# A nanobody against a phage tail assembly chaperone

The target was a protein from *Pseudobacteriovorax antillogorgiicola*, annotated as phage tail assembly chaperone E, 41 or 14. The sequence used may represent only one domain.

Target sequence: MKYELIYPMEFEGEEITAIKLTEFLTVGQSRAISRAQSIEDEEERGLEIMAIILQKPRAFIDQLSTDDLEEISDDVERLLSKPKKNRRRRGGDQIQKTAANSI

Starting nanobody: QVQLVESGGGLVQAGGSLRLSCAASGYTDSLLRMGWYRQAPGKERELVAGIKLRLGFTYYADSVKGRFTISRDNAKNTVYLQMNSLKPEDTAVYYCAARPWDSRTFDYWGQGTQVTVSS

Folding the sequences together gives this model.
């Protein structure tokens, strides 16, 4: 699955226009997310989990526009909440990436 | 489906505090976000605060930053709005809202709870 940035950015000298999202979590990611639960600050914990799932350094996450963070975090939330065994492939027309507001 | 029930509204003097609660029931595993909107008489409904239920990211309207805090109870699918340093301008009906994973809109709304801040 691929998320197209609303506001493309440069990171470490490369132009970033999209972020690749996996359809499942690895054992390594699941363990890292469990360790991240010990972070007391809820916002910091969420940003660390984002970095783990997106397989990006924290500096990458910190550079995202707030609109992009808002949108891609919904995709991450879906990955964390969906039953993996029963998830069906959706073509490309059932998931809307654009939000009308900040929530 | 999902039902949302607010509680905790009331009358309070300026500078005081209130804590609103919103309990979600039904098919709550489908929800991505919960939040609070408010509507004062003659005004459009506006976002106050929201939270992403898994990641815990919070967001606030500028008018309430530093005074209001949204939080959640992981065990019970309840969100709270702690409202401190209340002003008469905060007087409104406060609505709990929830956004399912497959929607771009908040599809579920509570009945609303009145908050009245007297000067």
């Amino acid at each position: 699955m691929k998320y197209e940035l609303i506001y493309p950015m440069e990171f470490e000298g490369e132009e970033i226009t999209a972020i690749k999202l996996t359809e499942f979590l690895t054992v390594g990611q699941s363990r890292a997310i469990s360790r991240a639960q010990s972070i007391e600050d809820e916002e910091e914990r969420g940003l660390e989990i984002m970095a783990i799932i997106l397989q990006k350094p924290r500096a990458f996450i910190d550079q995202l526009s707030t609109d992009d963070l808002e949108e891609i975090s919904d995709d991450v939330e879906r990955l964390l909440s969906k039953p993996k065994k029963n998830r069906r492939r959706r073509g490309g027309d059932q998931i809307q990436k654009t939000a009308a507001n900040s929530i | 489906q999902v039902q949302l029930v607010e509680s905790g509204g009331g009358l309070v003097q300026a500078g005081g505090s209130l804590r609103l609660s919103c309990a979600a029931s039904g098919y709550t595993d489908s929800l991505l976000r919960m939040g609070w909107y408010r509507q004062a008489p003659g005004k459009e409904r506006e976002l106050v605060a929201g939270i992403k239920l898994r990641l815990g990211f919070t967001y606030y309207a500028d008018s309430v930053k530093g005074r209001f805090t949204i939080s959640r109870d992981n065990a019970k699918n309840t969100v709270y709005l702690q409202m401190n340093s209340l002003k008469p301008e905060d007087t409104a009906v406060y609505y709990c809202a929830a956004r399912p994973w497959d929607s771009r809109t908040f599809d579920y709304w509570g009945q609303g709870t009145q908050v009245t801040v007297s000067s």

The site lay on the target's helices. It included an acidic stretch containing E70, D74 and E77, beside a nonpolar patch formed by G46, L47, I49, M50, V76 and L80. Residues are numbered sequentially along each chain, without an antibody numbering scheme.

All structures were predicted, and every binding outcome was computed from them rather than measured. Each trial made one or two replacements in the incumbent, the best nanobody so far, and was compared with it.

## CDR2 along the acidic helix

Trial 1 made R54T in the nanobody. R54 had rested against target L80 and S81, with a backbone hydrogen bond to E77. With this replacement, binding was predicted to be far poorer. No reliable complex emerged, perhaps because threonine lacked arginine's reach and charge.

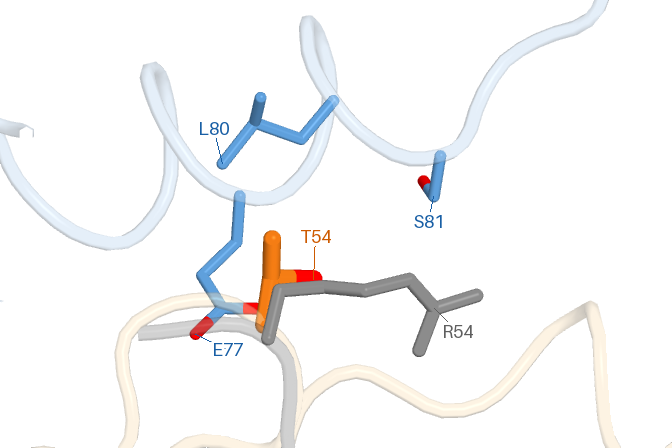
R54T laid onto the earlier pose near target E77, L80 and S81, with the old side chain gray, the new one orange and target residues blue. In every panel, a dashed line is a polar contact in that particular model; the text goes by what most predictions agree on, which may be fewer bonds.

Trial 2 made K52E. The lysine had formed salt bridges with target E70 and D74, and hydrogen bonds with S73 and the E70 backbone. Predicted affinity fell sharply. The model found no dependable pose, probably because a negative charge now faced a cluster of carboxylates.

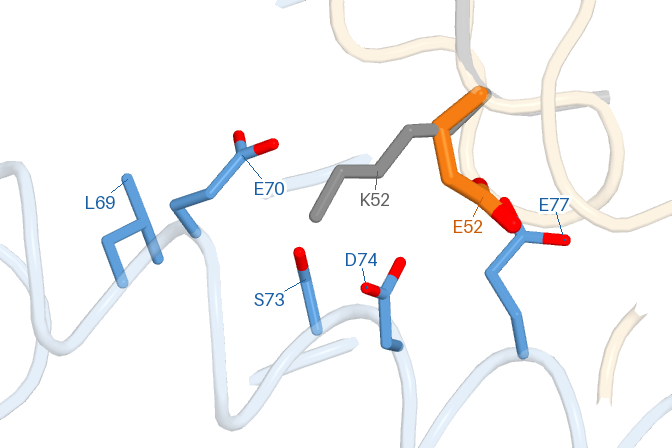
K52E laid onto the earlier pose near target E70, S73, D74 and E77.

Trial 3 combined L55K and R104V. L55 had nestled among target G46, I49, M50, S73, V76, E77 and L80, while R104 in CDR3 had no persistent contact. On this prediction, the pair would make binding much weaker. The nanobody could not be placed with confidence. Burying lysine in a largely nonpolar pocket was a plausible cause, although the two effects were not separated.

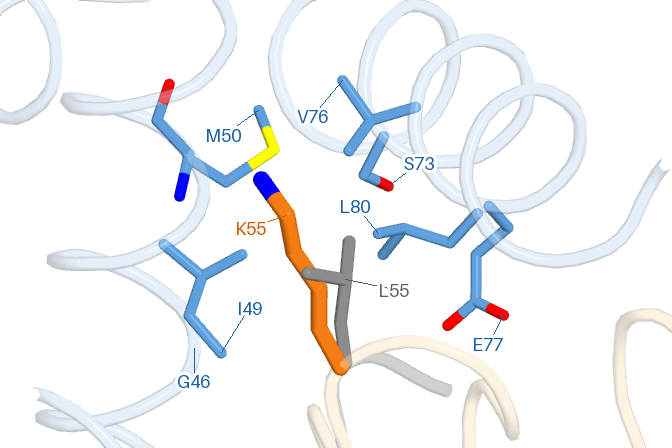
L55K laid onto the earlier pose among target I49, M50, V76 and L80.

Trial 4 made R54S, removing the arginine that lay against target L80 and S81. The computed verdict was strongly unfavorable, and again no trustworthy pose appeared. Serine, like threonine, could in principle have kept the backbone bond to E77, so the arginine side chain itself seemed to matter.

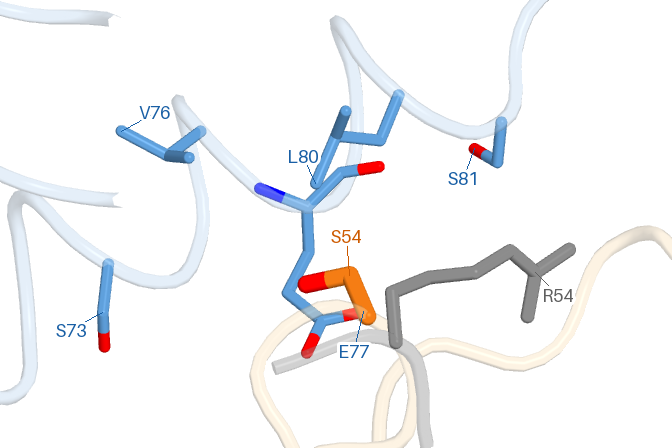
R54S laid onto the earlier pose near target E77, L80 and S81.

Trial 5 combined K52R and R104K. K52 had bridged target E70 and D74, and R104 had no lasting partner. Binding was predicted to be better, and this design became the incumbent. R52 kept both bridges and added one to E77, although the hydrogen bond to S73 disappeared. K104 made no stable contact. Elsewhere, nanobody R33 lost its bridge to D74, and R54 its packing against S81. Arginine's broad guanidinium group may have suited the acidic cluster, but neither replacement was tested alone.

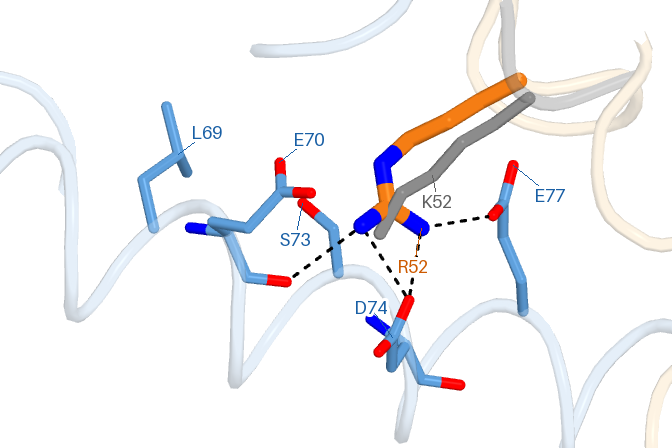
K52R beside target E70, S73, D74 and E77.

## The acidic face and its nonpolar neighbor

Trial 6 made L32H in CDR1, where leucine had packed against target E77 and R78. The replacement weakened predicted affinity. Histidine only grazed E77, and the pose shifted. Nanobody R33 regained its bridge to D74, but the backbone hydrogen bonds from R54 to target E77 and from W101 to target R78 were lost. A polar ring probably fitted less well against the carbon stems of these charged target residues.

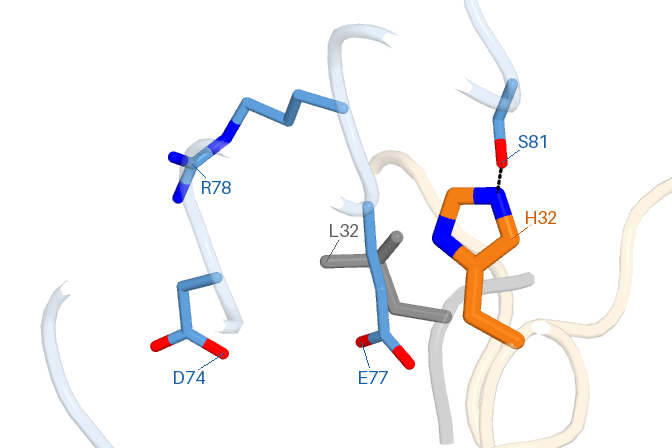
L32H near target D74, E77 and R78.

Trial 7 made R52H, replacing the arginine that bridged target E70, D74 and E77. On this prediction, binding would be far weaker. No convincing complex formed. Histidine is shorter and mostly neutral at physiological pH, so it probably could not do the work of lysine or arginine.

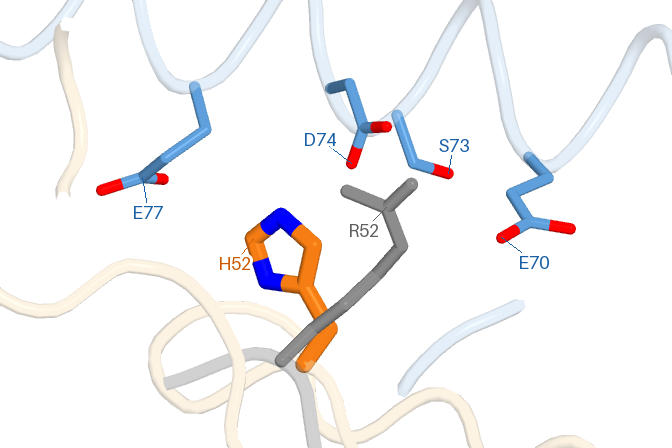
R52H near target E70, S73, D74 and E77.

Trial 8 made F57Q in CDR2. The ring had covered target E43, G46, L47, M50, L69 and S73. The predicted verdict was unfavorable. Glutamine kept only a hydrogen bond to S73, the pose moved, and nanobody R54 regained its packing against S81. One polar bond apparently did not repay the loss of broad nonpolar contact.

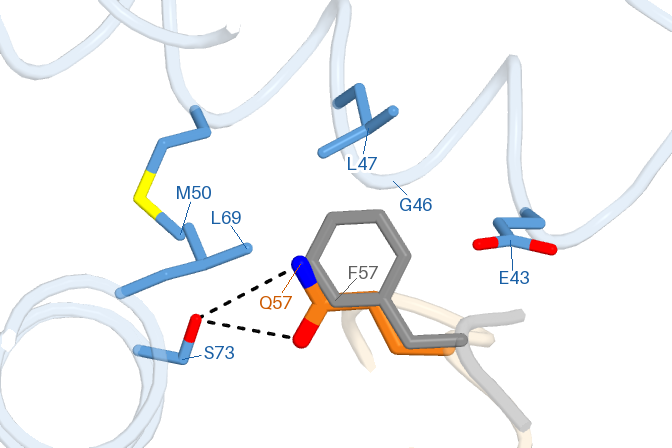
F57Q beside target G46, L47, M50, L69 and S73.

Trial 9 made L32F, exchanging the leucine that lay on target E77 and R78. Binding was expected to be comparable, and the incumbent stayed. Phenylalanine kept both contacts and reached S81, while nanobody R99 no longer sat close to the like-charged target R78. The position evidently had room for a larger hydrophobe but gained nothing from it.

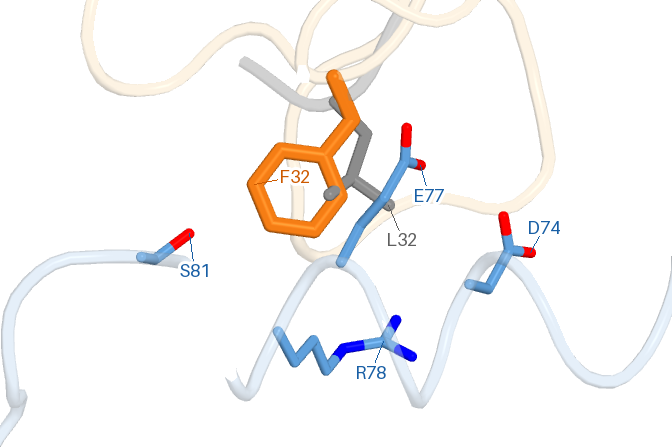
L32F near target E77, R78 and S81.

Trial 10 made F57S, removing the ring from the patch around target L47 and M50. Predicted affinity dropped steeply. The model gave no reliable placement. Serine, small and polar, probably left the patch even more exposed than glutamine had.

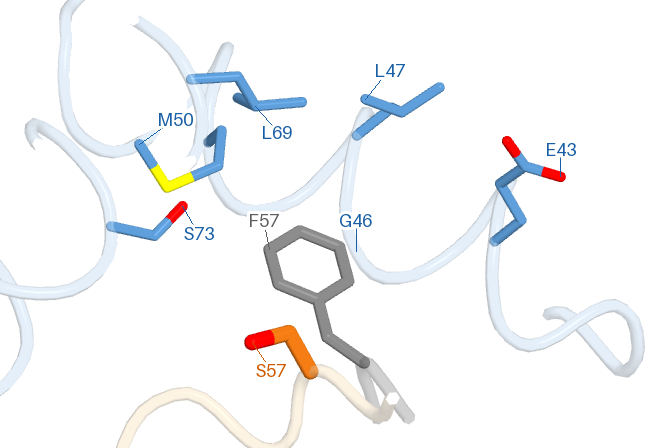
F57S near target G46, L47, M50 and L69.

## CDR3 and the CDR2 turn

Trial 11 made S103T in CDR3, where serine had only brushed target R78. On this prediction, binding would be essentially no different, so the replacement was not kept. Threonine made the same glancing contact, suggesting that its extra methyl group had little to meet.

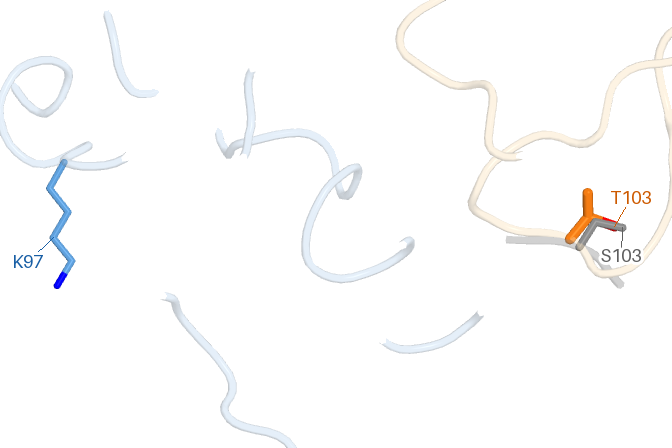
S103T shown with target K97.

Trial 12 combined R54K and G56Y. R54 had packed against target E77 and L80 and formed hydrogen bonds with E77 and S81, while G56 had scarcely reached E42. The computed verdict was strongly unfavorable. No credible pose remained. Lysine may have been a poor substitute for arginine, or tyrosine may have strained a turn suited to glycine, and this trial could not tell these apart.

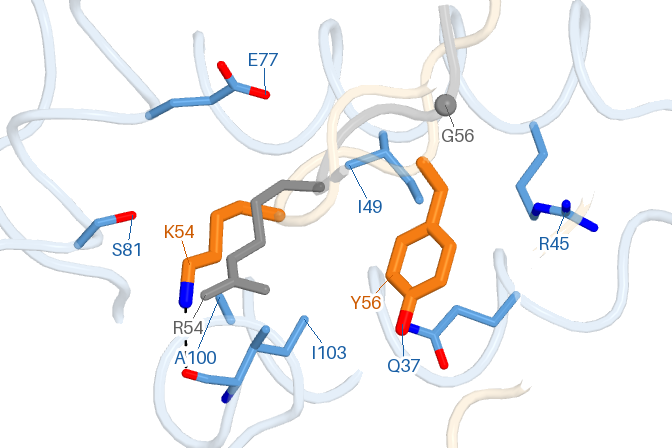
R54K and G56Y shown with target R45, I49, E77 and S81.

Trial 13 made L55Y. In the incumbent, the leucine sat among target I49, S73, V76 and E77. Binding was predicted to be far poorer, and the complex could not be modelled with confidence. Taken with the lysine variant, this suggested a pocket suited to a compact aliphatic side chain, with little tolerance for a bulky ring or polar tip.

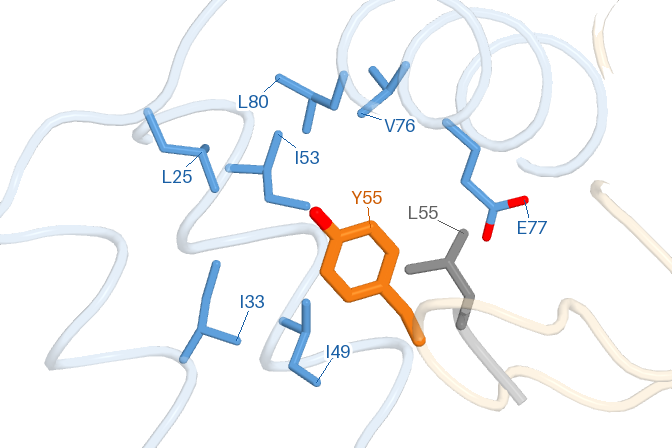
L55Y among target I49, V76, E77 and L80.

## CDR1 beside the helix

Trial 14 made L32I, altering the branching of the side chain that touched target E77 and R78. The replacement improved predicted affinity and was carried forward. Isoleucine packed against E77 alone. Nanobody R54 regained its packing against S81, and R52 lost its bridge to E77. These contacts did not clearly explain the gain, though the branched shape may have seated the loop better.

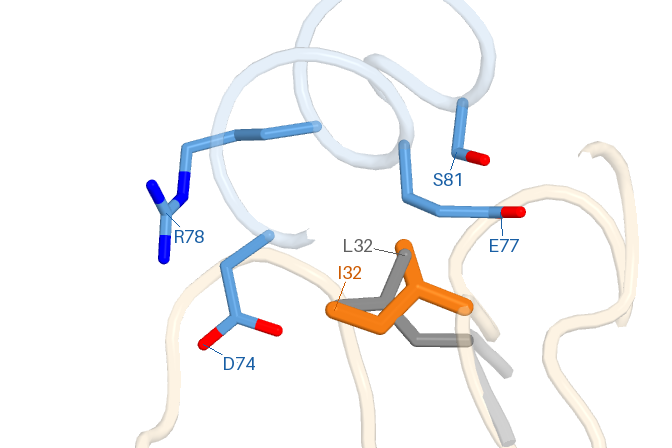
L32I near target D74, E77 and R78.

Trial 15 made R33V, replacing an arginine that formed a salt bridge with target E70. On this prediction, binding would be stronger, and the design became the incumbent. Valine had no sustained target contact, but the pose shifted so that nanobody I32 packed against D74 and R54 formed a salt bridge with E77. Since R52 already engaged E70, the old bridge may have been dispensable, and removing it may have allowed a better fit.

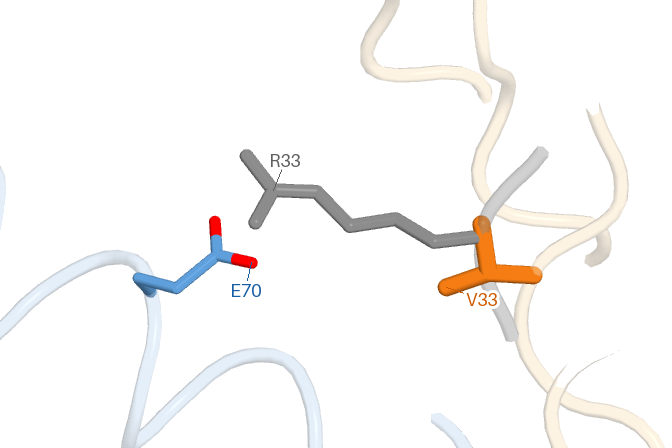
R33V shown with target E70.

## The two flanks of the CDR2 turn

Trial 16 made F57L. The ring now lay on target G46, L47 and M50. The computed verdict was unfavorable. Leucine touched E43, G46 and L47 but missed M50. Hydrophobicity alone seemed insufficient here, and the breadth of the flat ring probably counted too.

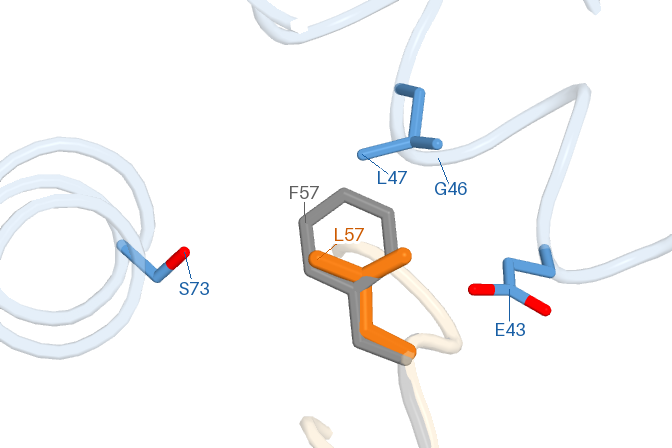
F57L near target E43, G46 and L47, with the old binder laid onto the new pose.

Trial 17 made F57E, again replacing the ring over target G46, L47 and M50. Binding was expected to be far poorer. Glutamate lost those contacts and only skimmed S73. It probably paid twice, giving up nonpolar packing and bringing negative charge to an acidic neighborhood.

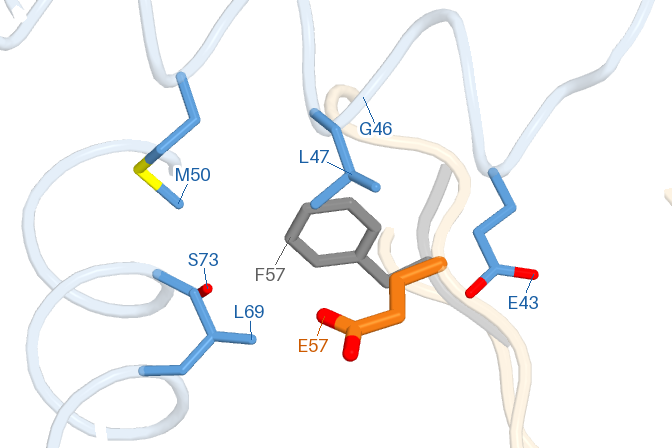
F57E near target E43, L47, M50 and S73.

Trial 18 made R54K alone. R54 had packed against target E77, L80 and S81, holding E77 by both a backbone hydrogen bond and a salt bridge. Predicted affinity was greatly weakened. Lysine kept the packing and the backbone bond but lost the bridge. The pose shifted, parting nanobody I32 from target D74 and L55 from target M50, while W101 gained contact with target P83. As with threonine and serine, the missing guanidinium group was the likely cause, and positive charge alone did not replace it.

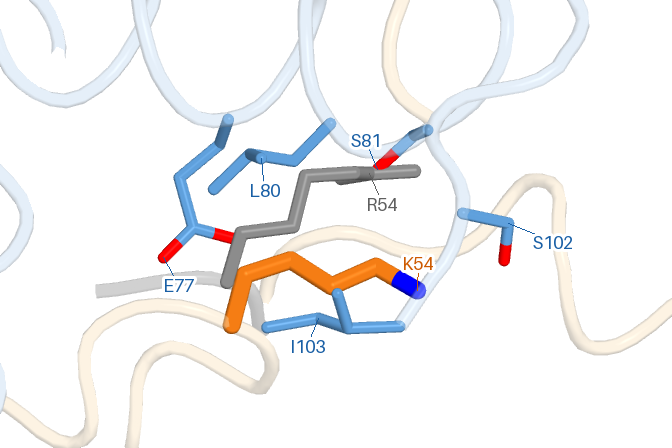
R54K near target E77, L80 and S81.

## What the target wants from a binder

The best design came from trial 15 and carried L32I, R33V, K52R and R104K. It had a confidently modelled interface and was predicted to bind far better than the starting nanobody.

Final nanobody: QVQLVESGGGLVQAGGSLRLSCAASGYTDSLIVMGWYRQAPGKERELVAGIRLRLGFTYYADSVKGRFTISRDNAKNTVYLQMNSLKPEDTAVYYCAARPWDSKTFDYWGQGTQVTVSS

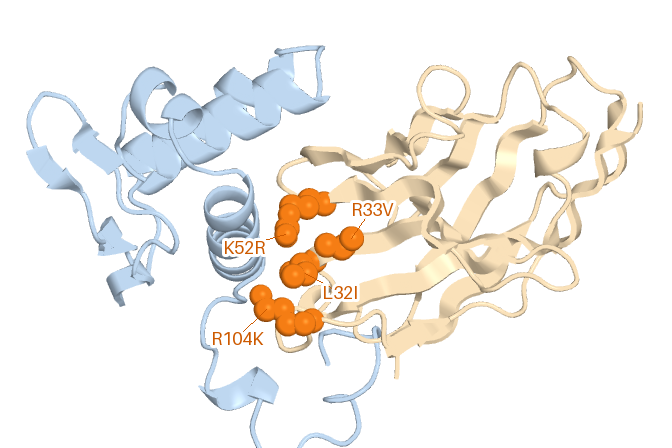
The final complex, with the target pale blue, the nanobody pale orange and side chains that differ from the start as orange spheres.

The predictions favored an interface carried by four CDR2 positions. Position 52 needed a long, positive side chain facing target E70 and D74, and the best design used arginine. Position 54 needed arginine specifically, lying along target E77, L80 and S81. Position 55 favored leucine in the pocket lined by target I49, M50 and V76, and position 57 favored phenylalanine over target G46, L47 and M50.

Around this core, the predictions favored a hydrophobe at nanobody position 32, isoleucine above all, and valine over arginine at 33. In the final model, CDR3 added salt bridges from R99 to target D74 and from K104 to target E71 and D74, while W101 packed against target R78. The separate value of these CDR3 contacts was not established.

The predictions argued against acidic residues at 52 or 57, histidine at 32 or 52, and smaller or polar substitutes for the ring at 57. They also disfavored tyrosine at 55, probably lysine there too, and every tested alternative to R54. Positive charge appeared to help this acidic target only where the side chain's shape and reach also fitted.